The target surface covered by this binder combines an exposed strand, flanking helices and a nearby loop, with aromatic and aliphatic side chains lying among charged ones. It belongs to molybdenum cofactor biosynthesis protein MoaB from Desulfurella, and the binder is a helical miniprotein of 90 residues. Every structure and every shift in binding here comes from computation, not experiment.

The target sequence: MKFAVITLSDKGYSKERQDLTGPALIDFIQKNLNDMDLAYYTVIPDDKEMLKKELIELSDNNIDLIVTNGSTGIAPRDIAPDVTLELIEKRLFGFEEVMRLKSFEKTSTAIVSRACVGTRKNSLIINVPGSPKAAIENISVVLGAIEHTIKKLQGDQTPCASV

The starting binder, our first parent sequence: SKAEELQKQIFDIAEKQLEKYKKYGEELAEEALKALEKARKDKDEKAVAKILIKMLIKGGGKINQDPKLYEDSRKSSFEINKLEDELRKQ

Predicted starting complex, target first:
């Protein structure tokens, strides 16, 4: 399986701040999910059209897992959930719920997050927060369900196999 | 052979893209080009994505500030992924 990481950060894009979250996610996913190869990584600003272009191309090119970090709150430039909701075909409320509940156990401000999880074509798209710690905590919560979800999404292509 | 042809294309695309990155960090891009040359000699096409992504990580988003270079980088990444998928079928 292949994965991609997109960091949304105005300061990371302008190189005012080095992106630490994308690399942390990459390392964590590679170490903790079997047979998951990094296919793509980018840093973009908090820009709707740039994110839309990335998500469409990644899902059109059959990238199995797409993780975005940052732009998940209510600030004026926070746009990742809005773009993701516009593009997904099926929303996975259960992923969103457990990630927020587990984050809430650590901080009450977790409920401000608008992070979205859903599918487009054969791709699973997961929004996570922008800090390295929060991003890894959120992806860790759902780690055990990622492979099964991707296989379920794509499983109708294998009529001889049973799950 | 078809596999050798696909490998050559993967390495050539990556080399061309790293040359474009020199604009934003010559020393960093030359380090990546040396790593790519070693991988080419070893016929290790699996190292290509790691080399390109490491350059993007160390570049800190600088590379994405040039709209033409950003678009070229995206196209190169997707083309390499398609060639790797085809090579895997060989």

Do p.Asn64Val and p.Phe78Met together compromise binding? Yes, severely, according to the prediction. In the parent sequence, Asn64 hydrogen-bonds to the backbone of target Val43, and Phe78 rests against target Glu57, Leu58 and Asn61. Valine cannot make that side-chain bond and methionine lacks the ring, but the variant has no reliable placement, and either edit could be responsible.

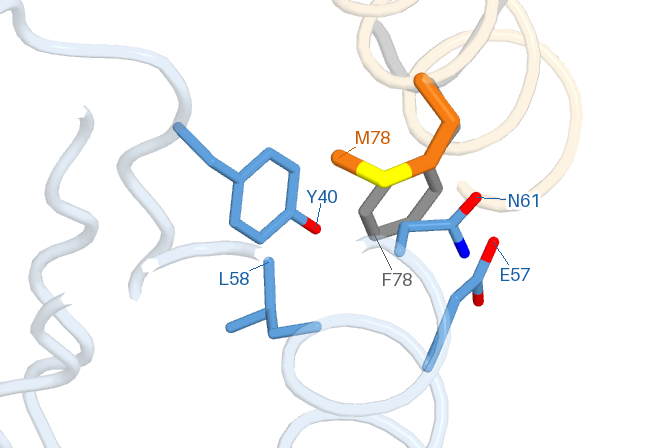
The p.Phe78Met edit, old side chain gray and new orange, with target Tyr40, Glu57, Leu58 and Asn61 in blue. In every panel, a dashed line is a polar contact in that particular model; some don't hold up in repeat predictions, and the text doesn't count them.

What happens to affinity when p.Gln65Asp and p.Arg74Gln are introduced? Predicted affinity falls sharply. Binder Gln65 normally reaches the backbone of target Tyr13 and Ser14, while binder Arg74 forms salt bridges with target Glu54 and Glu57. Shorter reach and lost positive charge are plausible reasons why no convincing complex emerges.

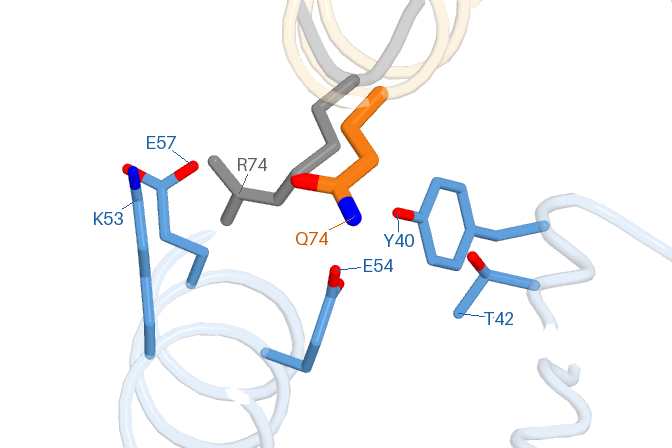
The p.Arg74Gln edit, laid onto the parent's pose, near target Tyr40, Lys53, Glu54 and Glu57.

If you try p.Glu71Arg with p.Arg74Phe, what would you anticipate? A steep decline in modelled binding. Binder Glu71 pairs with target Lys53, so arginine there would bring like charges together, and phenylalanine cannot replace binder Arg74's salt bridges. The new contacts are too uncertain to read.

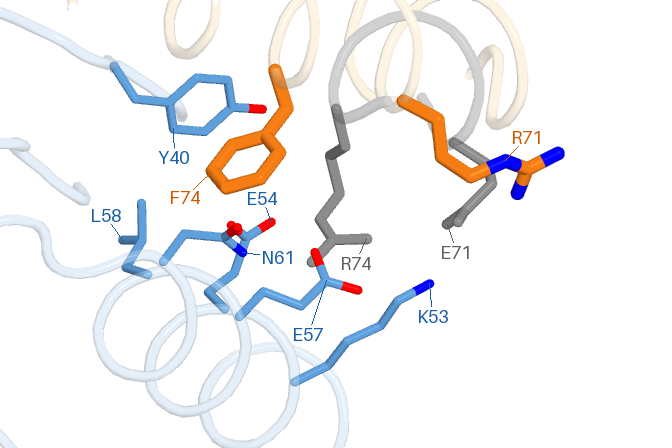
The p.Arg74Phe and p.Glu71Arg edits beside target Lys53, Glu54 and Glu57.

Does pairing p.Glu71Gln with p.Phe78Tyr weaken binding? Yes, computed binding is far worse, with no dependable pose. Both edits look conservative, yet one removes the charge facing target Lys53 and the other adds a hydroxyl to a ring lying against target Leu58.

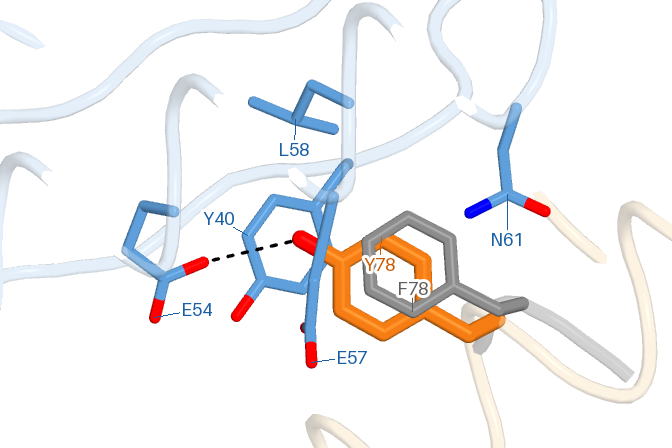
The p.Phe78Tyr edit among target Tyr40, Glu57, Leu58 and Asn61.

How does affinity respond to p.Ile53Val and p.Ser77Asp? It is predicted to fall. Binder position 53 still touches target Leu38 and Tyr41, and position 77 still meets target Tyr40, but binder Gln65 loses its hold on target Ser14. Thinner hydrophobic packing or a charge beside an aromatic ring may account for the cost.

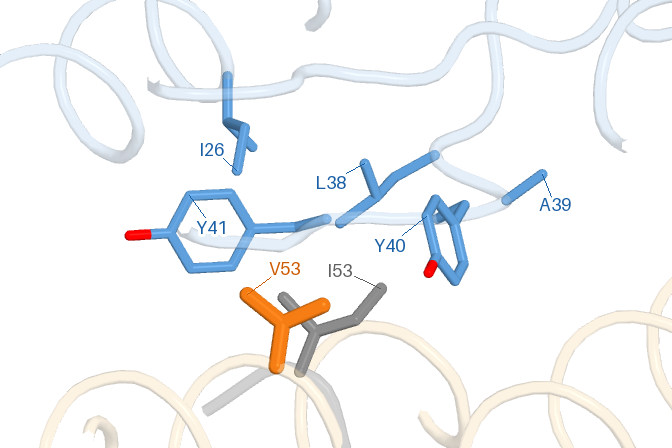
The p.Ile53Val edit beside target Leu38 and Tyr41.

What would you expect from p.Asn64Glu with p.Asn81Phe? A large predicted loss. The original asparagines hydrogen-bond with target Tyr13 and Val43 at one end of the site and Lys2 at the other. Added charge or bulk might disturb those approaches, though the variant cannot be positioned well enough to tell.

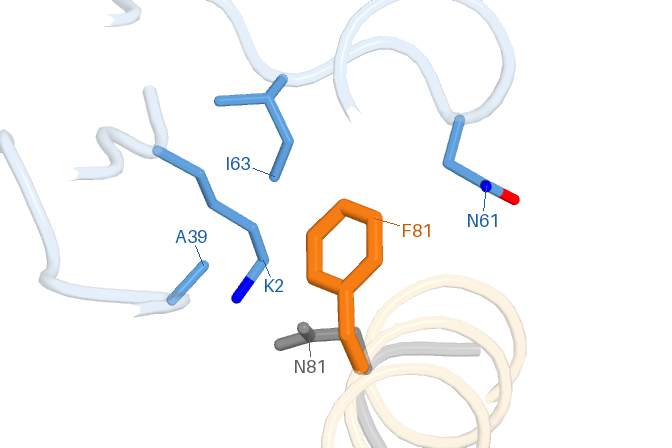
The p.Asn81Phe edit near target Lys2, Ala39, Asn61 and Ile63.

Does p.Lys50Asn compromise binding relative to the parent sequence? No, it is a predicted improvement. The binder's lysine has no steady partner, whereas asparagine hydrogen-bonds to target Gln30, suggesting that a short amide suits this gap. This variant becomes the parent sequence.

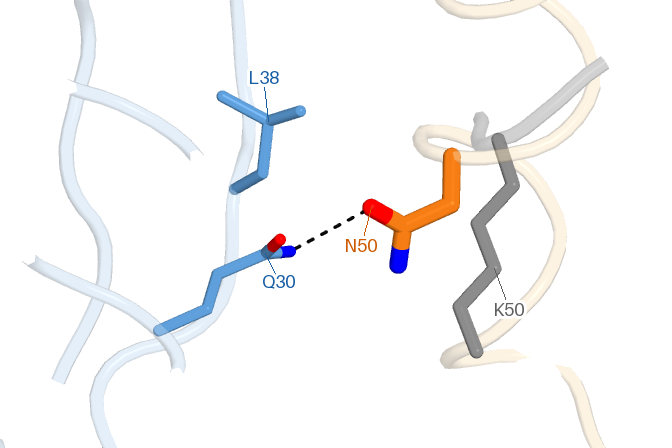
The p.Lys50Asn edit with target Gln30 and Leu38.

What happens to affinity with p.Phe78Ser and p.Asp85Tyr? It drops steeply in the model. Serine hydrogen-bonds to target Asn61 but gives up the ring's broad packing. Tyrosine only grazes target Lys2, where aspartate makes a salt bridge. Binder Glu84 now touches that lysine, apparently without making up the difference.

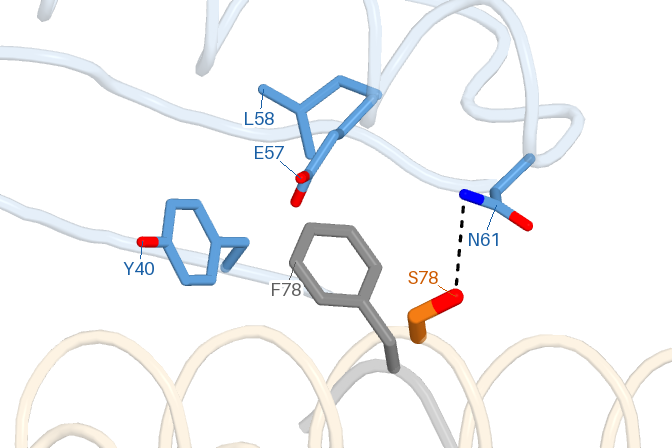
The p.Phe78Ser edit facing target Glu57, Leu58 and Asn61.

Suppose you combine p.Gly61Arg and p.Arg74Ala: what follows? Much weaker predicted binding, and no settled arrangement. Binder Gly61 lies by target Lys15, where arginine could be repelled, while alanine at 74 can neither bridge to the target's glutamates nor cover its Tyr40 as arginine does.

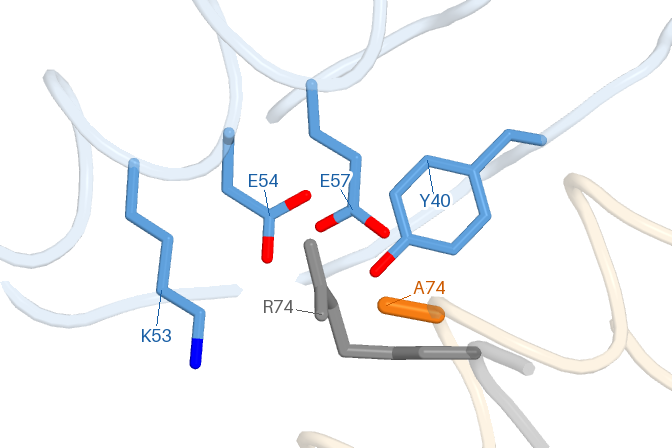
The p.Arg74Ala edit with target Tyr40, Lys53, Glu54 and Glu57.

Does p.Glu71Gln alone impair binding? Yes, greatly, in the prediction, leaving the pose uncertain. Glutamine keeps roughly the shape of glutamate but not its charge, so the salt bridge to target Lys53 appears important. This edit could therefore explain the earlier loss alongside p.Phe78Tyr.

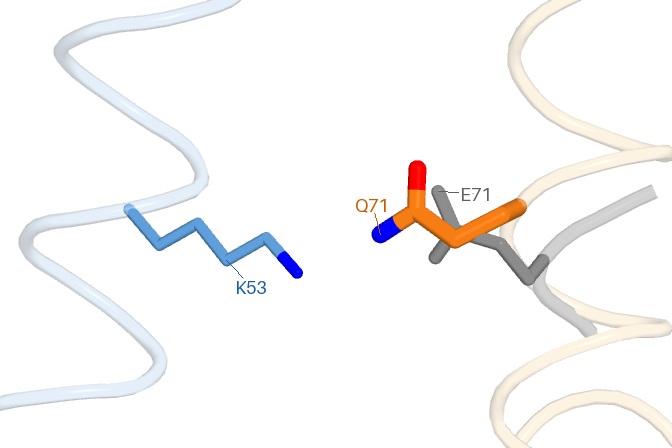
The p.Glu71Gln edit opposite target Lys53.

Where does affinity go when p.Ala49Met and p.Gly61Asn are introduced? Computed affinity rises. Both original residues only brush the target. Methionine now rests on target Ala39, and the new asparagine bonds to the backbone of target Gly12 while touching target Tyr13 and Lys15. Binder Asn81 also switches a hydrogen bond from target Asn61 to target Ala39. Either edit may help by filling unused space, and both enter the parent sequence.

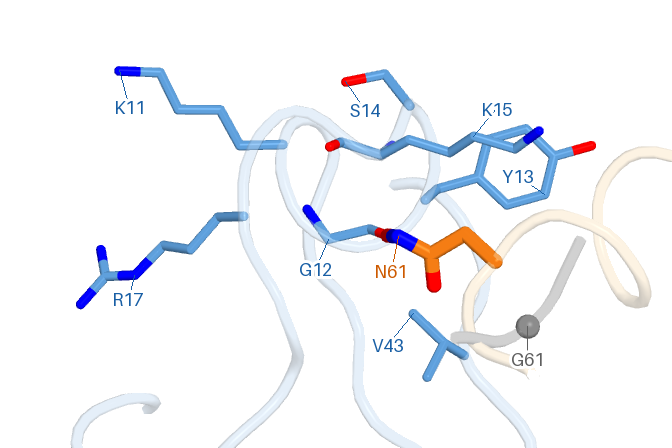
The p.Gly61Asn edit near target Gly12, Tyr13 and Lys15.

What outcome would you anticipate for p.Leu56Ala? A decline in predicted binding. Binder Leu56 makes only glancing contact with target Tyr41, and alanine makes no lasting contact at all. So small a difference hardly explains the result, although leucine might also support the binder's own fold.

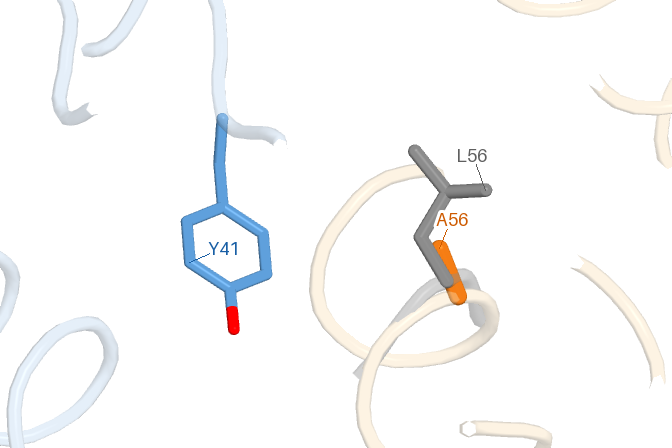
The p.Leu56Ala edit beside target Tyr41.

Does p.Asn64His compromise binding? No, it is predicted to roughly match the parent sequence. Binder Asn64 by now sits loosely against the target, whereas histidine lies along target Tyr41, Thr42 and Val43. Binder Lys46 also gains a salt bridge to target Asp37. These extra contacts bring no clear benefit, and the edit is not kept.

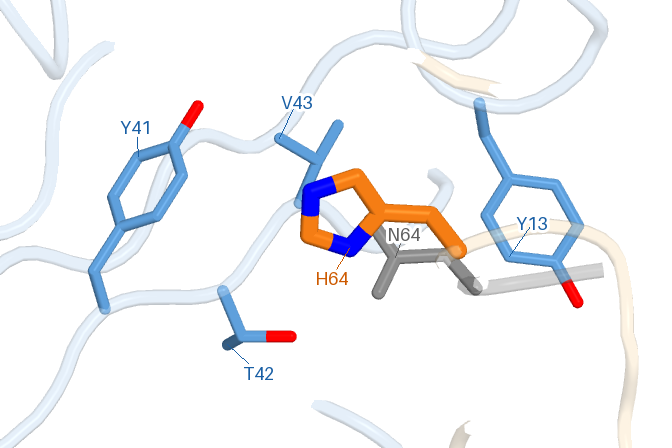
The p.Asn64His edit with target Tyr13, Tyr41, Thr42 and Val43.

What do p.Ser77Trp and p.Asn81Ile do to affinity? Modelled affinity falls. Tryptophan touches target Tyr40, as serine does. Isoleucine meets target Ile63 but gives up asparagine's hydrogen bonds to target Lys2 and Ala39, and binder Arg74 loses contact with target Tyr40. The added hydrophobic bulk seems a poor exchange.

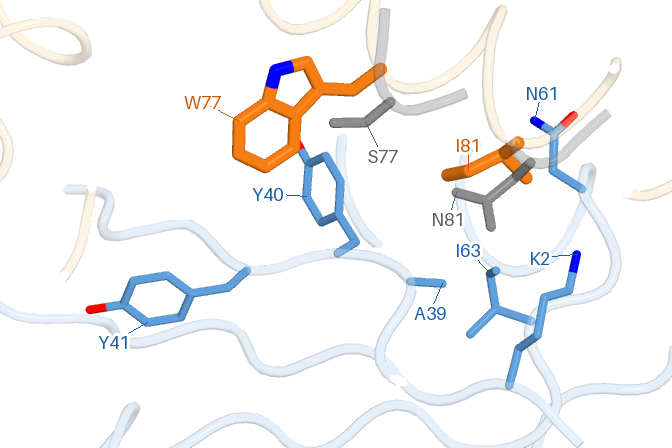
The p.Asn81Ile and p.Ser77Trp edits near target Lys2, Ala39, Tyr40 and Ile63.

If you try p.Arg88Glu, what should you expect? Essentially no change in predicted binding. Binder Arg88 pairs with target Asp37 but also sits near the positive target Lys2, while glutamate engages neither steadily. Losing an attraction and a repulsion together may cancel out, and the parent sequence stays.

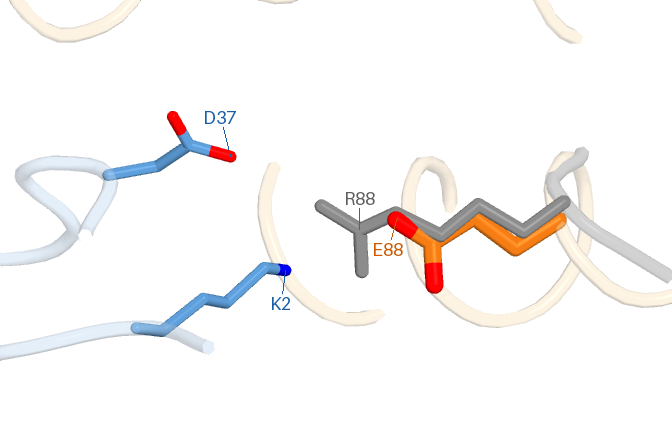
The p.Arg88Glu edit with target Lys2 and Asp37.

Does binding suffer with p.Arg74Glu and p.Asp85Thr? Yes, the predicted loss is large, and no trustworthy complex results. In the parent's arrangement, the new glutamate would face target Glu54 and Glu57, likely turning attraction into repulsion, and threonine would forfeit the salt bridge to target Lys2.

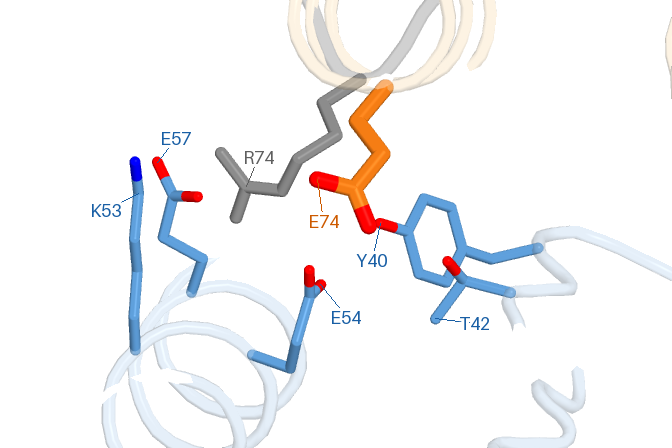
The p.Arg74Glu edit, laid onto the parent's pose, near target Tyr40, Lys53, Glu54 and Glu57.

What happens to affinity when p.Asn64His is introduced with p.Ser73Thr? Predicted affinity rises greatly, and both edits are kept. Histidine again replaces a loose contact with packing along target Tyr41, Thr42 and Val43. Binder Asn61 gains a bond to the backbone of target Arg17, and binder Tyr70 gains contact with target Ile44, though binder Arg74 loses its hydrogen bond to target Tyr40. Since histidine alone changes little, threonine appears to matter, either by itself or in combination. Neither residue at binder position 73 steadily touches the target, so direct contacts do not explain why.

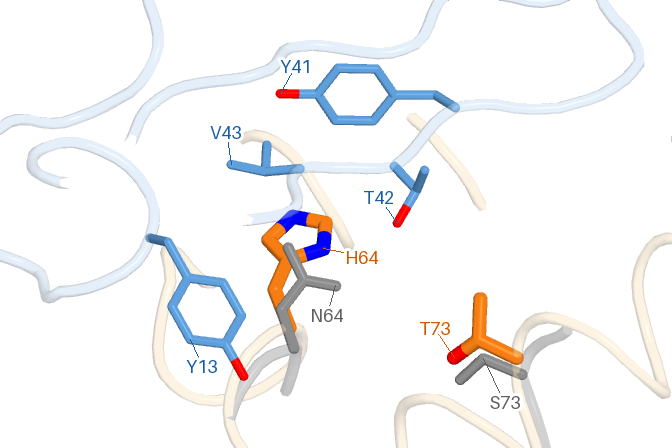
The p.Asn64His and p.Ser73Thr edits with target Tyr13, Tyr41, Thr42 and Val43.

The best design overall carries p.Ala49Met, p.Lys50Asn, p.Gly61Asn, p.Asn64His and p.Ser73Thr. Its interface is confidently modelled, and its predicted binding is far better than the starting binder's.

Its sequence: SKAEELQKQIFDIAEKQLEKYKKYGEELAEEALKALEKARKDKDEKAVMNILIKMLIKGGNKIHQDPKLYEDTRKSSFEINKLEDELRKQ

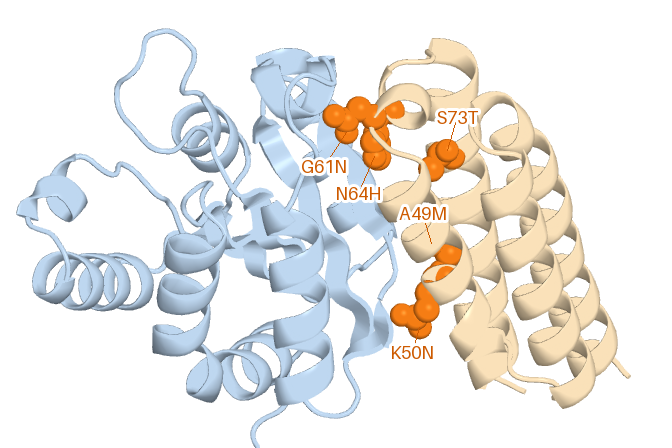
The whole final complex, target pale blue and binder pale orange, with side chains that differ from the start as orange spheres.

What, then, does this target want? The predictions favor matched charges along the binder's last helix: Glu71 for target Lys53, Arg74 for target Glu54 and Glu57, and Asp85 for target Lys2. Only Glu71 is tested alone, but every variant replacing one of these fares far worse. They also favor substantial hydrophobic side chains, with binder Ile53 and Leu56 against target Tyr41 and binder Phe78 against target Leu58, although the evidence for 53 and 78 comes from paired edits.

Around that core, the predictions favor hydrogen-bonding asparagines at binder positions 50 and 81, along with the binder pairs Met49 with Asn61 and His64 with Thr73. They argue against neutralizing or reversing the core charges, shrinking the hydrophobic residues, or putting bulky hydrophobes at both 77 and 81. The predicted gains come from positions that previously touch the target lightly or not at all, with the established salt bridges left in place.